The target is an SRPBCC domain-containing protein from Halobacteria.

Target sequence: MFIRAIHTERVVDAPPEAVWAVLTDLPSYGAWNPQVTAATGALEAGASVDLTLSYRGRERSLTARVTDVVPERRLQWVGTVADGWLFEGWHTFELHPLDDGRTRFVNRERVSGLLAPLVVRGDAAAGYEAMNRALAERVERADG

Starting binder: EDYFPFRIKLFDENTGEYYYVTLYFPKSDIYDYSDEEFEEIKEEYRKKFKENPEIFKKVFGLK

Structure prediction before any mutation:
């Protein structure tokens, strides 16, 4: 089974609560998020969220299950296609407060399945980094 | 976007039948994979097919 891991980070000039407010405002994702262009559902452990993902100009929808929610600190969900045969992605967002009041935002994912080579490729981090930049811009505009 | 078709030939040992799966890689990304990585993709598909041919056929819509 193919396994790929992506880990990206960005410091956001805002406190974790401001980052969390944007990250968890699922209905607004289409306004800022270049990687996850739509999201609907509930952010509670065990609940489902319906995601629209954008990759190289193509949109794909999947239902993810929220696996962990720690307010202002961590959000994790797992998305599957064909019970993981084609795709299983454990996507984790972490918010680490910094001593100066800023946030170290971590956006990481572990992907497996037969379609993983088509979804996660050599420069796979670019899409995650684009989301991190867009998140920071939205948060910093709203918080300032 | 132009795509590169990547065809994988699969053999069902129980029926003696051959099947094909075509993956479409964007041509702009063809250099993201080595020849060895393409061979690894083929081998993993063949491995998964051999493990559960009927489920694999259903997932990929093969007849």
């Amino acid at each position: 089974m193919f396994i790929r891991a992506i880990h990206t980070e960005r410091v956001v000039d805002a406190p974790p609560e401001a980052v969390w407010a944007v990250l968890t405002d699922l209905p607004s994702y289409g306004a800022w998020n270049p990687q996850v262009t739509a999201a609907t559902g509930a952010l509670e452990a065990g609940a489902s969220v319906d995601l629209t993902l954008s990759y190289r100009g193509r949109e794909r929808s999947l239902t993810a299950r929220v696996t962990d929610v720690v307010p202002e600190r961590r959000l994790q969900w797992v998305g599957t296609v064909a019970d993981g045969w084609l795709f299983e992605g454990w996507h984790t967002f972490e918010l680490h407060p910094l001593d100066d009041g800023r946030t170290r935002f971590v956006n990481r994912e572990r992907v497996s399945g037969l379609l993983a080579p088509l979804v996660v490729r050599g420069d796979a981090a670019a899409g995650y980094e684009a989301m991190n930049r867009a998140l920071a811009e939205r948060v910093e505009r709203a918080d300032g | 976007e132009d795509y590169f078709p990547f065809r994988i030939k699969l053999f069902d040992e129980n029926t003696g039948e051959y099947y094909y799966v075509t993956l479409y890689f964007p041509k702009s990304d063809i250099y993201d994979y080595s020849d060895e990585e393409f061979e690894e993709i083929k081998e993993e598909y063949r491995k998964k097919f051999k493990e559960n041919p009927e489920i694999f056929k259903k997932v990929f819509g093969l007849k």

All structures and binding effects described here are computed, not measured.

Round 1 makes the binder swap Phe25→Lys, and the modelled interaction gets weaker. Phe25, on the second strand, rests against the target's Leu118, whereas the lysine variant cannot be placed reliably on the target. A charged side chain is probably a poor partner for that leucine.

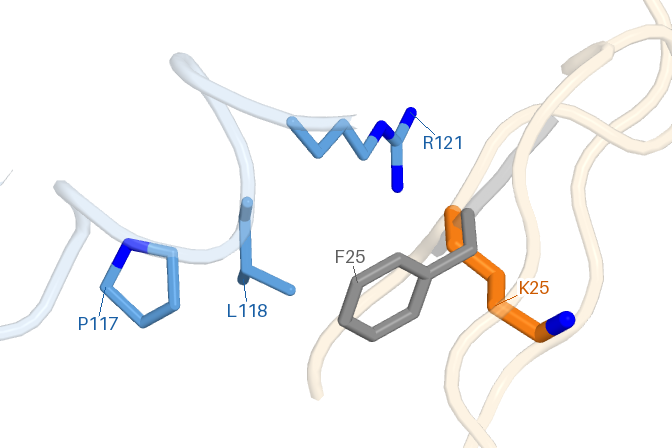
Phe25→Lys beside target Pro117, Leu118 and Arg121, with the old side chain gray, the new one orange and target residues blue. In every panel, a dashed line is a polar contact in that particular model; the description keeps to bonds found in a majority of the models.

Round 2 tries Leu23→Arg/Pro26→Arg/Tyr33→Trp on the starting design and is disfavored by the calculation. Originally, Leu23 touches target Leu118, Pro26 grazes target Arg56 and Arg121, and Tyr33 lies against target Pro117 and Arg121, hydrogen bonding to the proline's backbone. The variant has no dependable pose. Repulsion between binder and target arginines is plausible, but the three swaps cannot be separated.

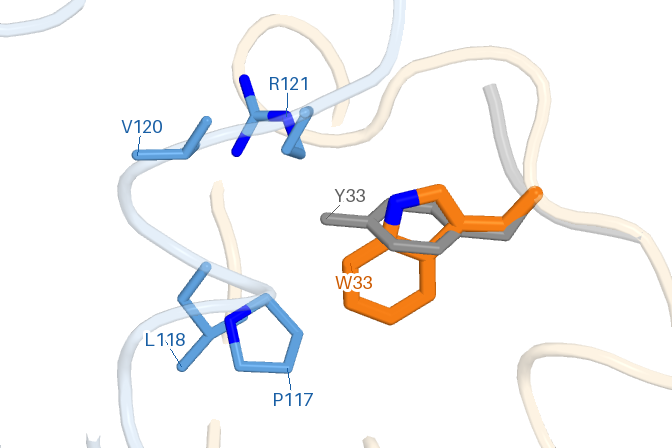
Tyr33→Trp, laid onto the earlier design's pose, with target Pro117, Leu118, Val120 and Arg121.

In round 3, Leu23→Gln is predicted to destabilize the complex. A polar amide replaces the hydrocarbon that meets target Leu118, and the binder's placement becomes uncertain. As with position 25, this suggests that the second strand needs a nonpolar face here.

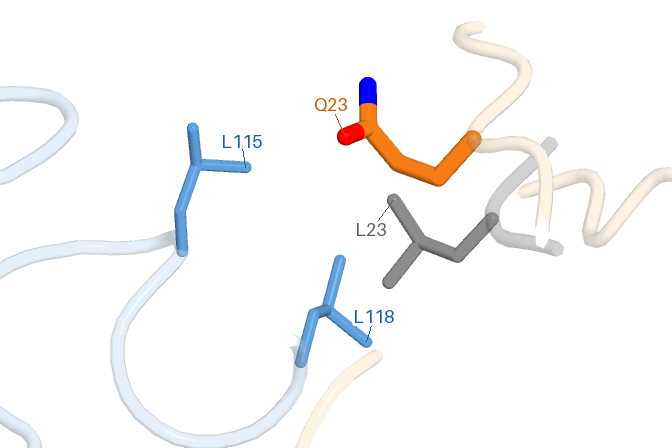
Leu23→Gln near target Leu115 and Leu118.

Round 4, Glu44→Trp/Phe60→Trp, is expected to reduce affinity. Glu44, in the binder's second helix, hydrogen bonds to the backbone of target Met1 and touches Met1 and Phe2. Phe60, in the third helix, sits on target Leu86 and Leu114. Either tryptophan might crowd its site, but there is no trustworthy pose to check, and the starting design stays in place.

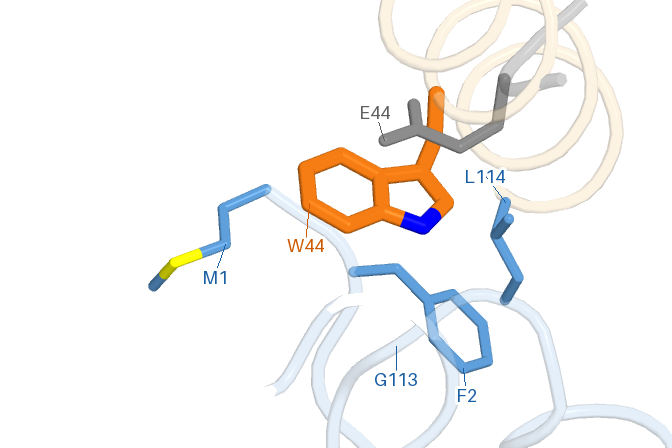
Glu44→Trp with target Met1, Phe2, Gly113 and Leu114.

With Tyr45→Trp in round 5, the modelled interaction gets stronger. Like the tyrosine, this second-helix tryptophan leans on target Leu114 and hydrogen bonds to its backbone, but it also reaches target Leu115. The indole probably helps by covering more nonpolar surface while still offering a hydrogen bond donor.

Elsewhere, binder Phe6 meets target Leu118 as Leu23 leaves it, Tyr33 gains a hydrogen bond to target Arg4, Glu44 shifts its packing from target Met1 to Leu114, and Val59 loses target Ala82. This becomes the best design so far.

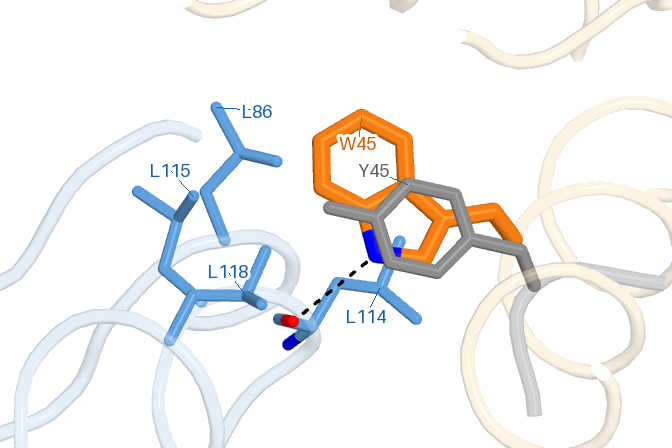
Tyr45→Trp among target Leu86, Leu114, Leu115 and Leu118.

Round 6 combines Tyr31→Val/Tyr33→Leu/Trp45→Leu and is predicted to be very harmful. The three aromatic residues hydrogen bond to the target backbone at Leu118, Pro117 and Leu114 respectively, and each also lies against its partner. Their smaller replacements have no side-chain donors, and no reliable pose emerges. Lost hydrogen bonds and lost surface may both contribute.

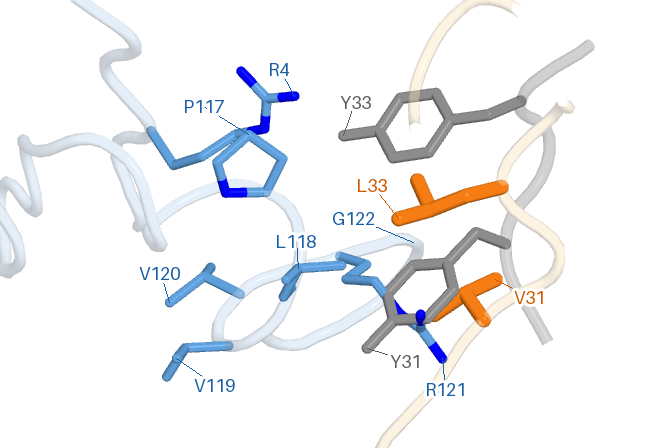
Tyr33→Leu and Tyr31→Val with target Arg4 and the stretch from Pro117 to Gly122.

Round 7 brings Tyr3→Glu/Leu23→Phe/Tyr24→Trp, which the calculation strongly favors. Leu23 only brushes target Leu115 by this stage, while Phe23 settles against both Leu115 and Leu118. Trp24 picks up a faint contact with target Arg58, and position 3 has no consistent partner in this comparison. Binder Phe25 and Asp32 also gain contact with target Arg121, the aspartate through a salt bridge.

Better coverage of the leucines by Phe23 is a reasonable explanation, although that swap is not tested alone. All three are carried forward.

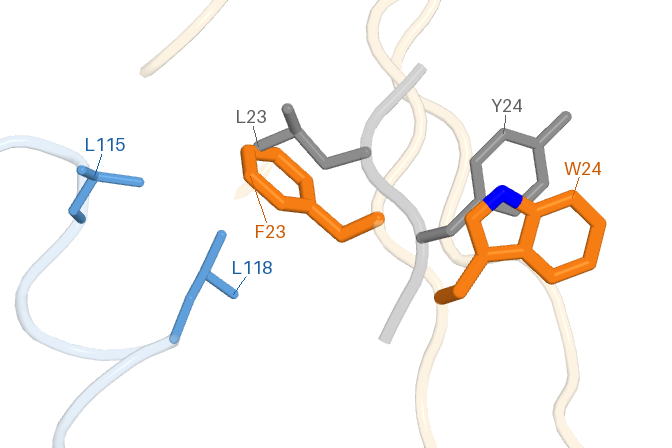
Leu23→Phe and Tyr24→Trp with target Leu115 and Leu118.

In round 8, Ser28→Glu/Ile55→Ala is expected to enhance affinity. Position 28, in the first helix, has no lasting target contact before or after, and shortening Ile55 in the third helix leaves only a light touch on target Trp85. The contacts do not explain the gain. Both swaps join the best design so far.

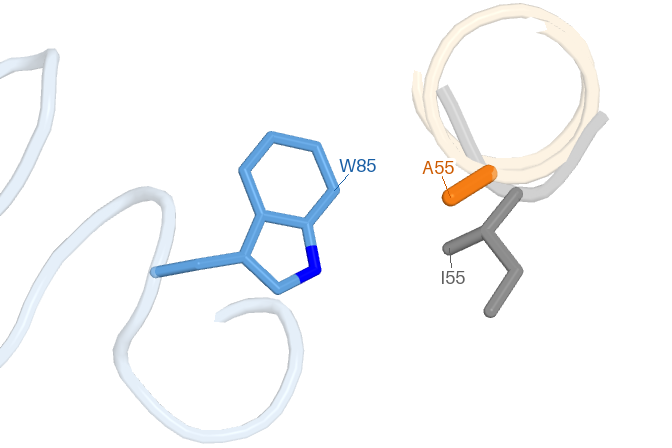
Ile55→Ala beside target Trp85.

Round 9 tests Glu1→Met/Tyr33→Ile, and the modelled interaction weakens. Isoleucine in this binder loop still touches target Arg121 but gives up both the packing and the backbone hydrogen bond at target Pro117. Position 1 has no regular partner in either form. The loss at Pro117 is the visible change, but it need not be the cause.

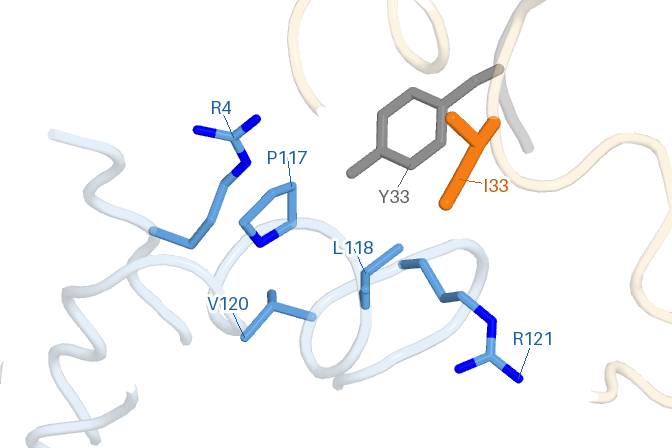
Tyr33→Ile with target Arg4, Pro117, Leu118, Val120 and Arg121.

Lys48→Gln, in round 10, is predicted to destabilize the complex greatly. Lys48 extends from the second helix to lie against target Trp85 and Leu114. Glutamine keeps Leu114 but trades Trp85 for target Met1. Lysine's long chain and positive tip can both suit an aromatic ring, which may be what the shorter, neutral residue lacks.

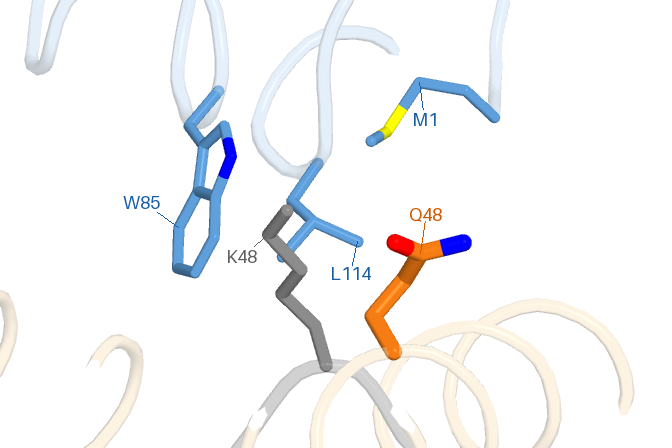
Lys48→Gln with target Met1, Trp85 and Leu114.

Round 11, Phe25→Leu/Tyr33→Ile/Phe38→Ala, is predicted to be harmless, with no clear gain. Leu25 only skims target Leu118, Ile33 again lets go of target Pro117, and position 38 makes no steady contact either way. Binder Asp29 loses its salt bridge to target Arg121 and Asp32 its packing there, but binder Glu37 forms new salt bridges to target Arg4 and Arg121. These may offset the losses. The swaps are not kept.

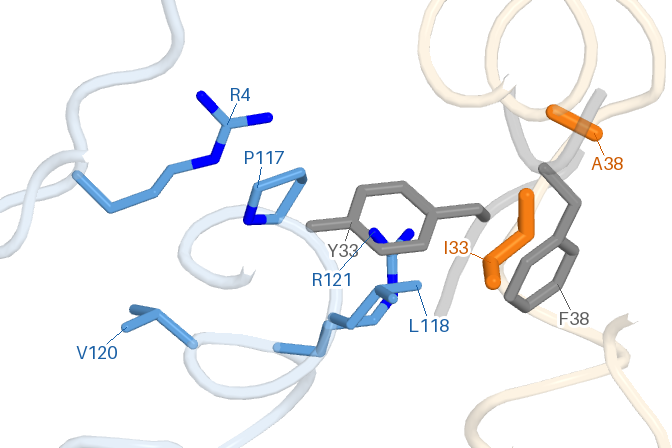
Tyr33→Ile and Phe38→Ala with target Arg4, Pro117, Leu118, Val120 and Arg121.

Round 12 makes Glu1→Met alone, and the calculation disfavors it. Neither residue holds on to the target, so the contacts offer no explanation. The result does show that the setback in round 9 cannot simply be assigned to Tyr33→Ile.

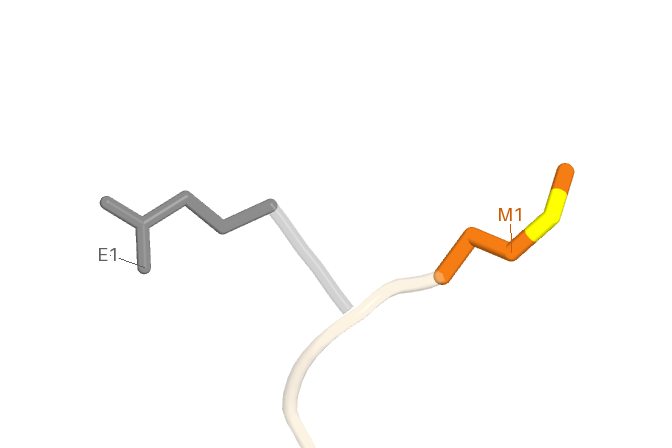
Glu1→Met, with the old binder laid onto the new pose and no target residue close enough to be drawn.

In round 13, Asp29→Leu/Ile41→Leu/Lys48→Glu is expected to reduce affinity sharply. The binder adopts a different pose. Position 29 loses its salt bridges to target Arg56 and Arg121 and merely grazes target Arg60 and Leu115. Leu41 keeps target Pro117 and Leu118 but not Phe2, while Glu48 leaves target Trp85 and Leu114 for Met1 and Phe2. Removing one charge and reversing another could both matter, though their shares are unknown.

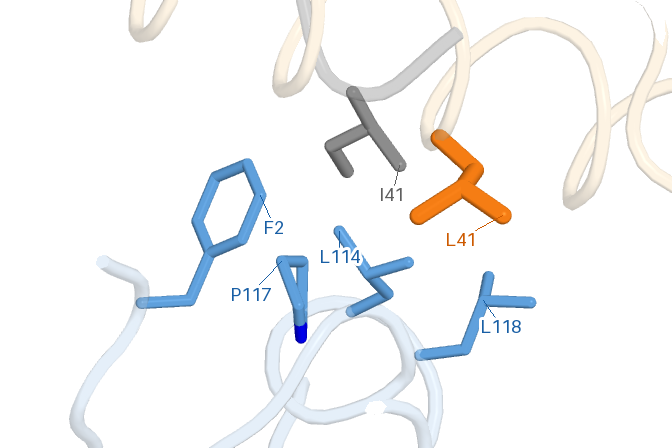
Ile41→Leu with target Phe2, Leu114, Pro117 and Leu118.

Round 14 applies Glu1→Met/Phe11→Tyr/Tyr33→Ile and is predicted to be harmful. Binder positions 1 and 11 form no persistent contacts, and Ile33 retains only target Arg121. The picture resembles round 9, with no sign of rescue from the added hydroxyl on the first strand.

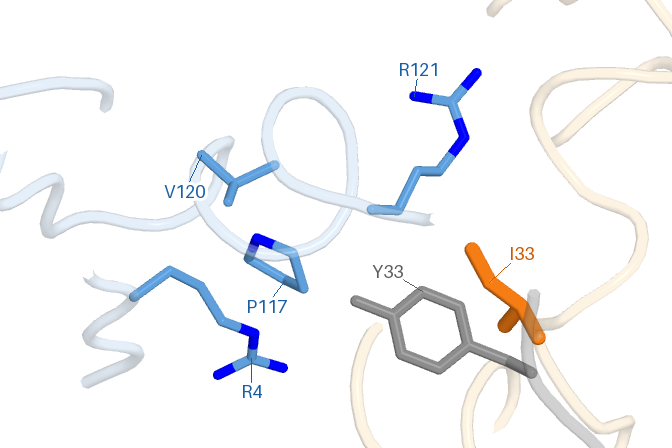
Tyr33→Ile near target Arg4, Pro117, Val120 and Arg121.

With Lys48→Val in round 15, the modelled interaction gets much weaker. Valine still touches target Trp85 and Leu114, so contact with that pair is apparently not enough. Binder Pro26 and Phe60 gain target Arg58 and Trp85 respectively, but Phe23 loses target Leu118, and both the packing of Phe25 and the salt bridge of Asp29 at target Arg121 disappear. Together with the glutamine result, this points to lysine's charge or reach as the useful feature.

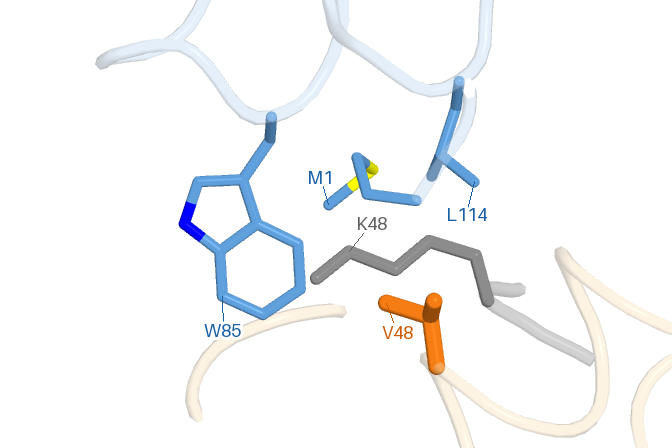
Lys48→Val with target Met1, Trp85 and Leu114.

Round 16, Phe25→Leu/Phe56→Ser, is strongly disfavored by the calculation. Leu25 keeps only slight contact with target Leu118 and Arg121. In the third helix, Phe56 covers target Trp85 and Leu114, whereas serine hardly reaches Trp85. Binder Ile41 also loses target Leu118, and new packing by binder Asp29 and Val59 does not compensate. Since Leu25 is tolerated in round 11, suspicion falls on Ser56, although the accompanying swaps differ.

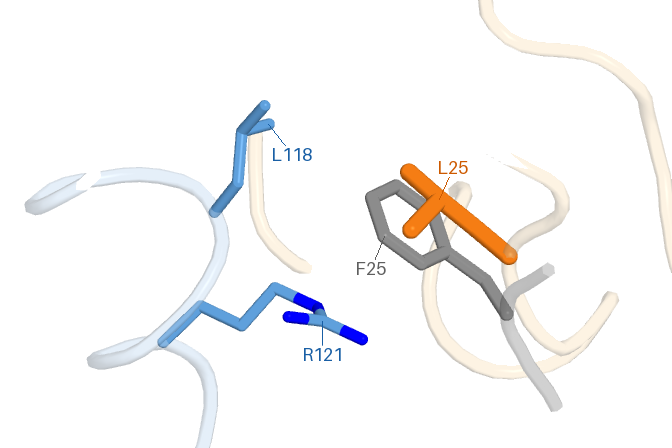
Phe25→Leu beside target Leu118 and Arg121.

Round 17 introduces Glu1→Met/Phe6→Leu/Lys48→Ala, with a large predicted loss of stability for the complex. On the first strand, Leu6 scarcely meets target Leu118, where the phenylalanine sat firmly. Ala48 keeps target Leu114 but loses Trp85, while binder Asp32 gains a salt bridge to target Arg56. The outcome fits the other replacements of Lys48, though all three swaps may contribute.

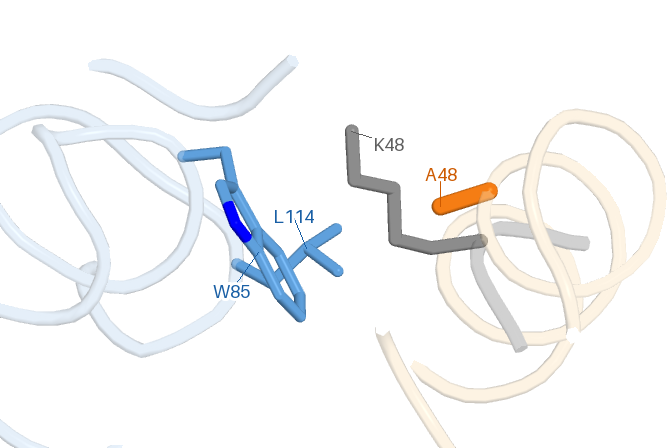
Lys48→Ala with target Trp85 and Leu114.

In round 18, Asp32→Thr/Lys48→Trp/Phe56→Glu is predicted to be very harmful. It removes the charge with which Asp32 pairs with target Arg121 and replaces two residues that cover target Trp85 and Leu114. A carboxylate is likely to suit that nonpolar patch poorly, but the variant's pose is too uncertain to show new contacts.

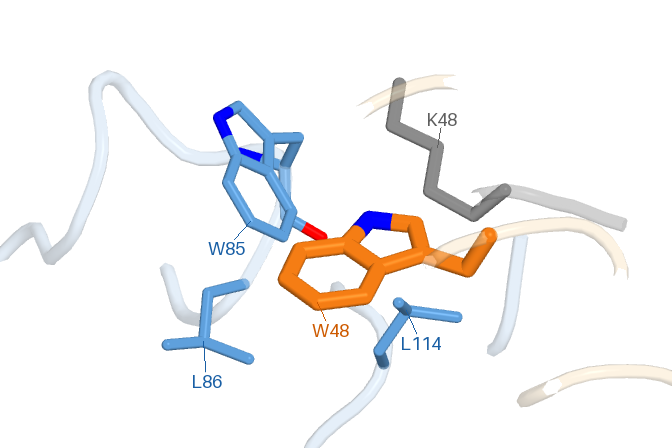
Lys48→Trp, laid onto the earlier design's pose, with target Trp85, Leu86 and Leu114.

The best design overall comes from round 8. It carries Tyr3→Glu/Leu23→Phe/Tyr24→Trp/Ser28→Glu/Tyr45→Trp/Ile55→Ala, is strongly favored over the start by the calculation, and has a confidently modelled interface.

Final binder: EDEFPFRIKLFDENTGEYYYVTFWFPKEDIYDYSDEEFEEIKEEWRKKFKENPEAFKKVFGLK

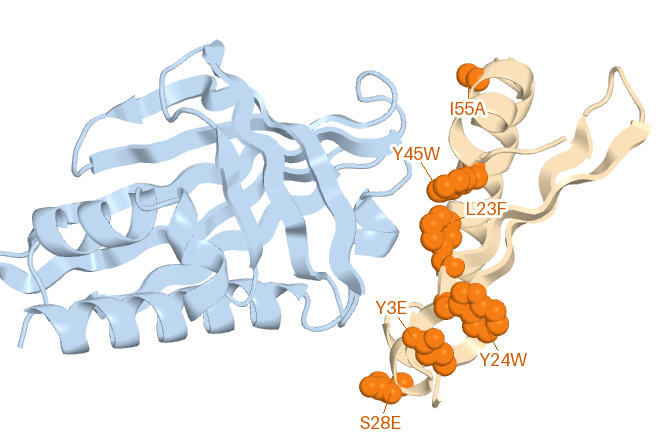
The whole final complex, with the target pale blue, the binder pale orange and the side chains that differ from the start as orange spheres.

Against this target, the predictions favor a broad aromatic and nonpolar surface over its Trp85, Leu86, Leu114, Leu115, Pro117 and Leu118. Tryptophan at binder position 45 is the one gain shown by a single swap, and in the final model it spans the leucines while hydrogen bonding to the backbone of target Leu114. Binder Phe6, Phe23, Phe25 and Ile41 gather around target Leu118, while binder Phe56, Val59 and Phe60 cover the target's Trp85 and Leu86 region. Position 48 is best left as lysine, since every variant that replaces it fares far worse.

Around this core, the predictions favor acidic residues facing the target's arginines. Binder Asp29 pairs with target Arg56 and Arg121, Asp32 with Arg121, and, in the final model, Glu3 with Arg58. Binder Glu44 and Tyr33 add hydrogen bonds to the target backbone, although Tyr33 and Phe25 can give way to aliphatic residues in one combination where new salt bridges form.

The calculation argues against polar or positive side chains at binder positions 23 and 25, and against methionine in place of Glu1. On the evidence of combined swaps only, it also disfavors a polar residue at 56, the loss of the acids at 29 or 32, and removing the aromatic hydrogen bond donors at 31, 33 and 45 together.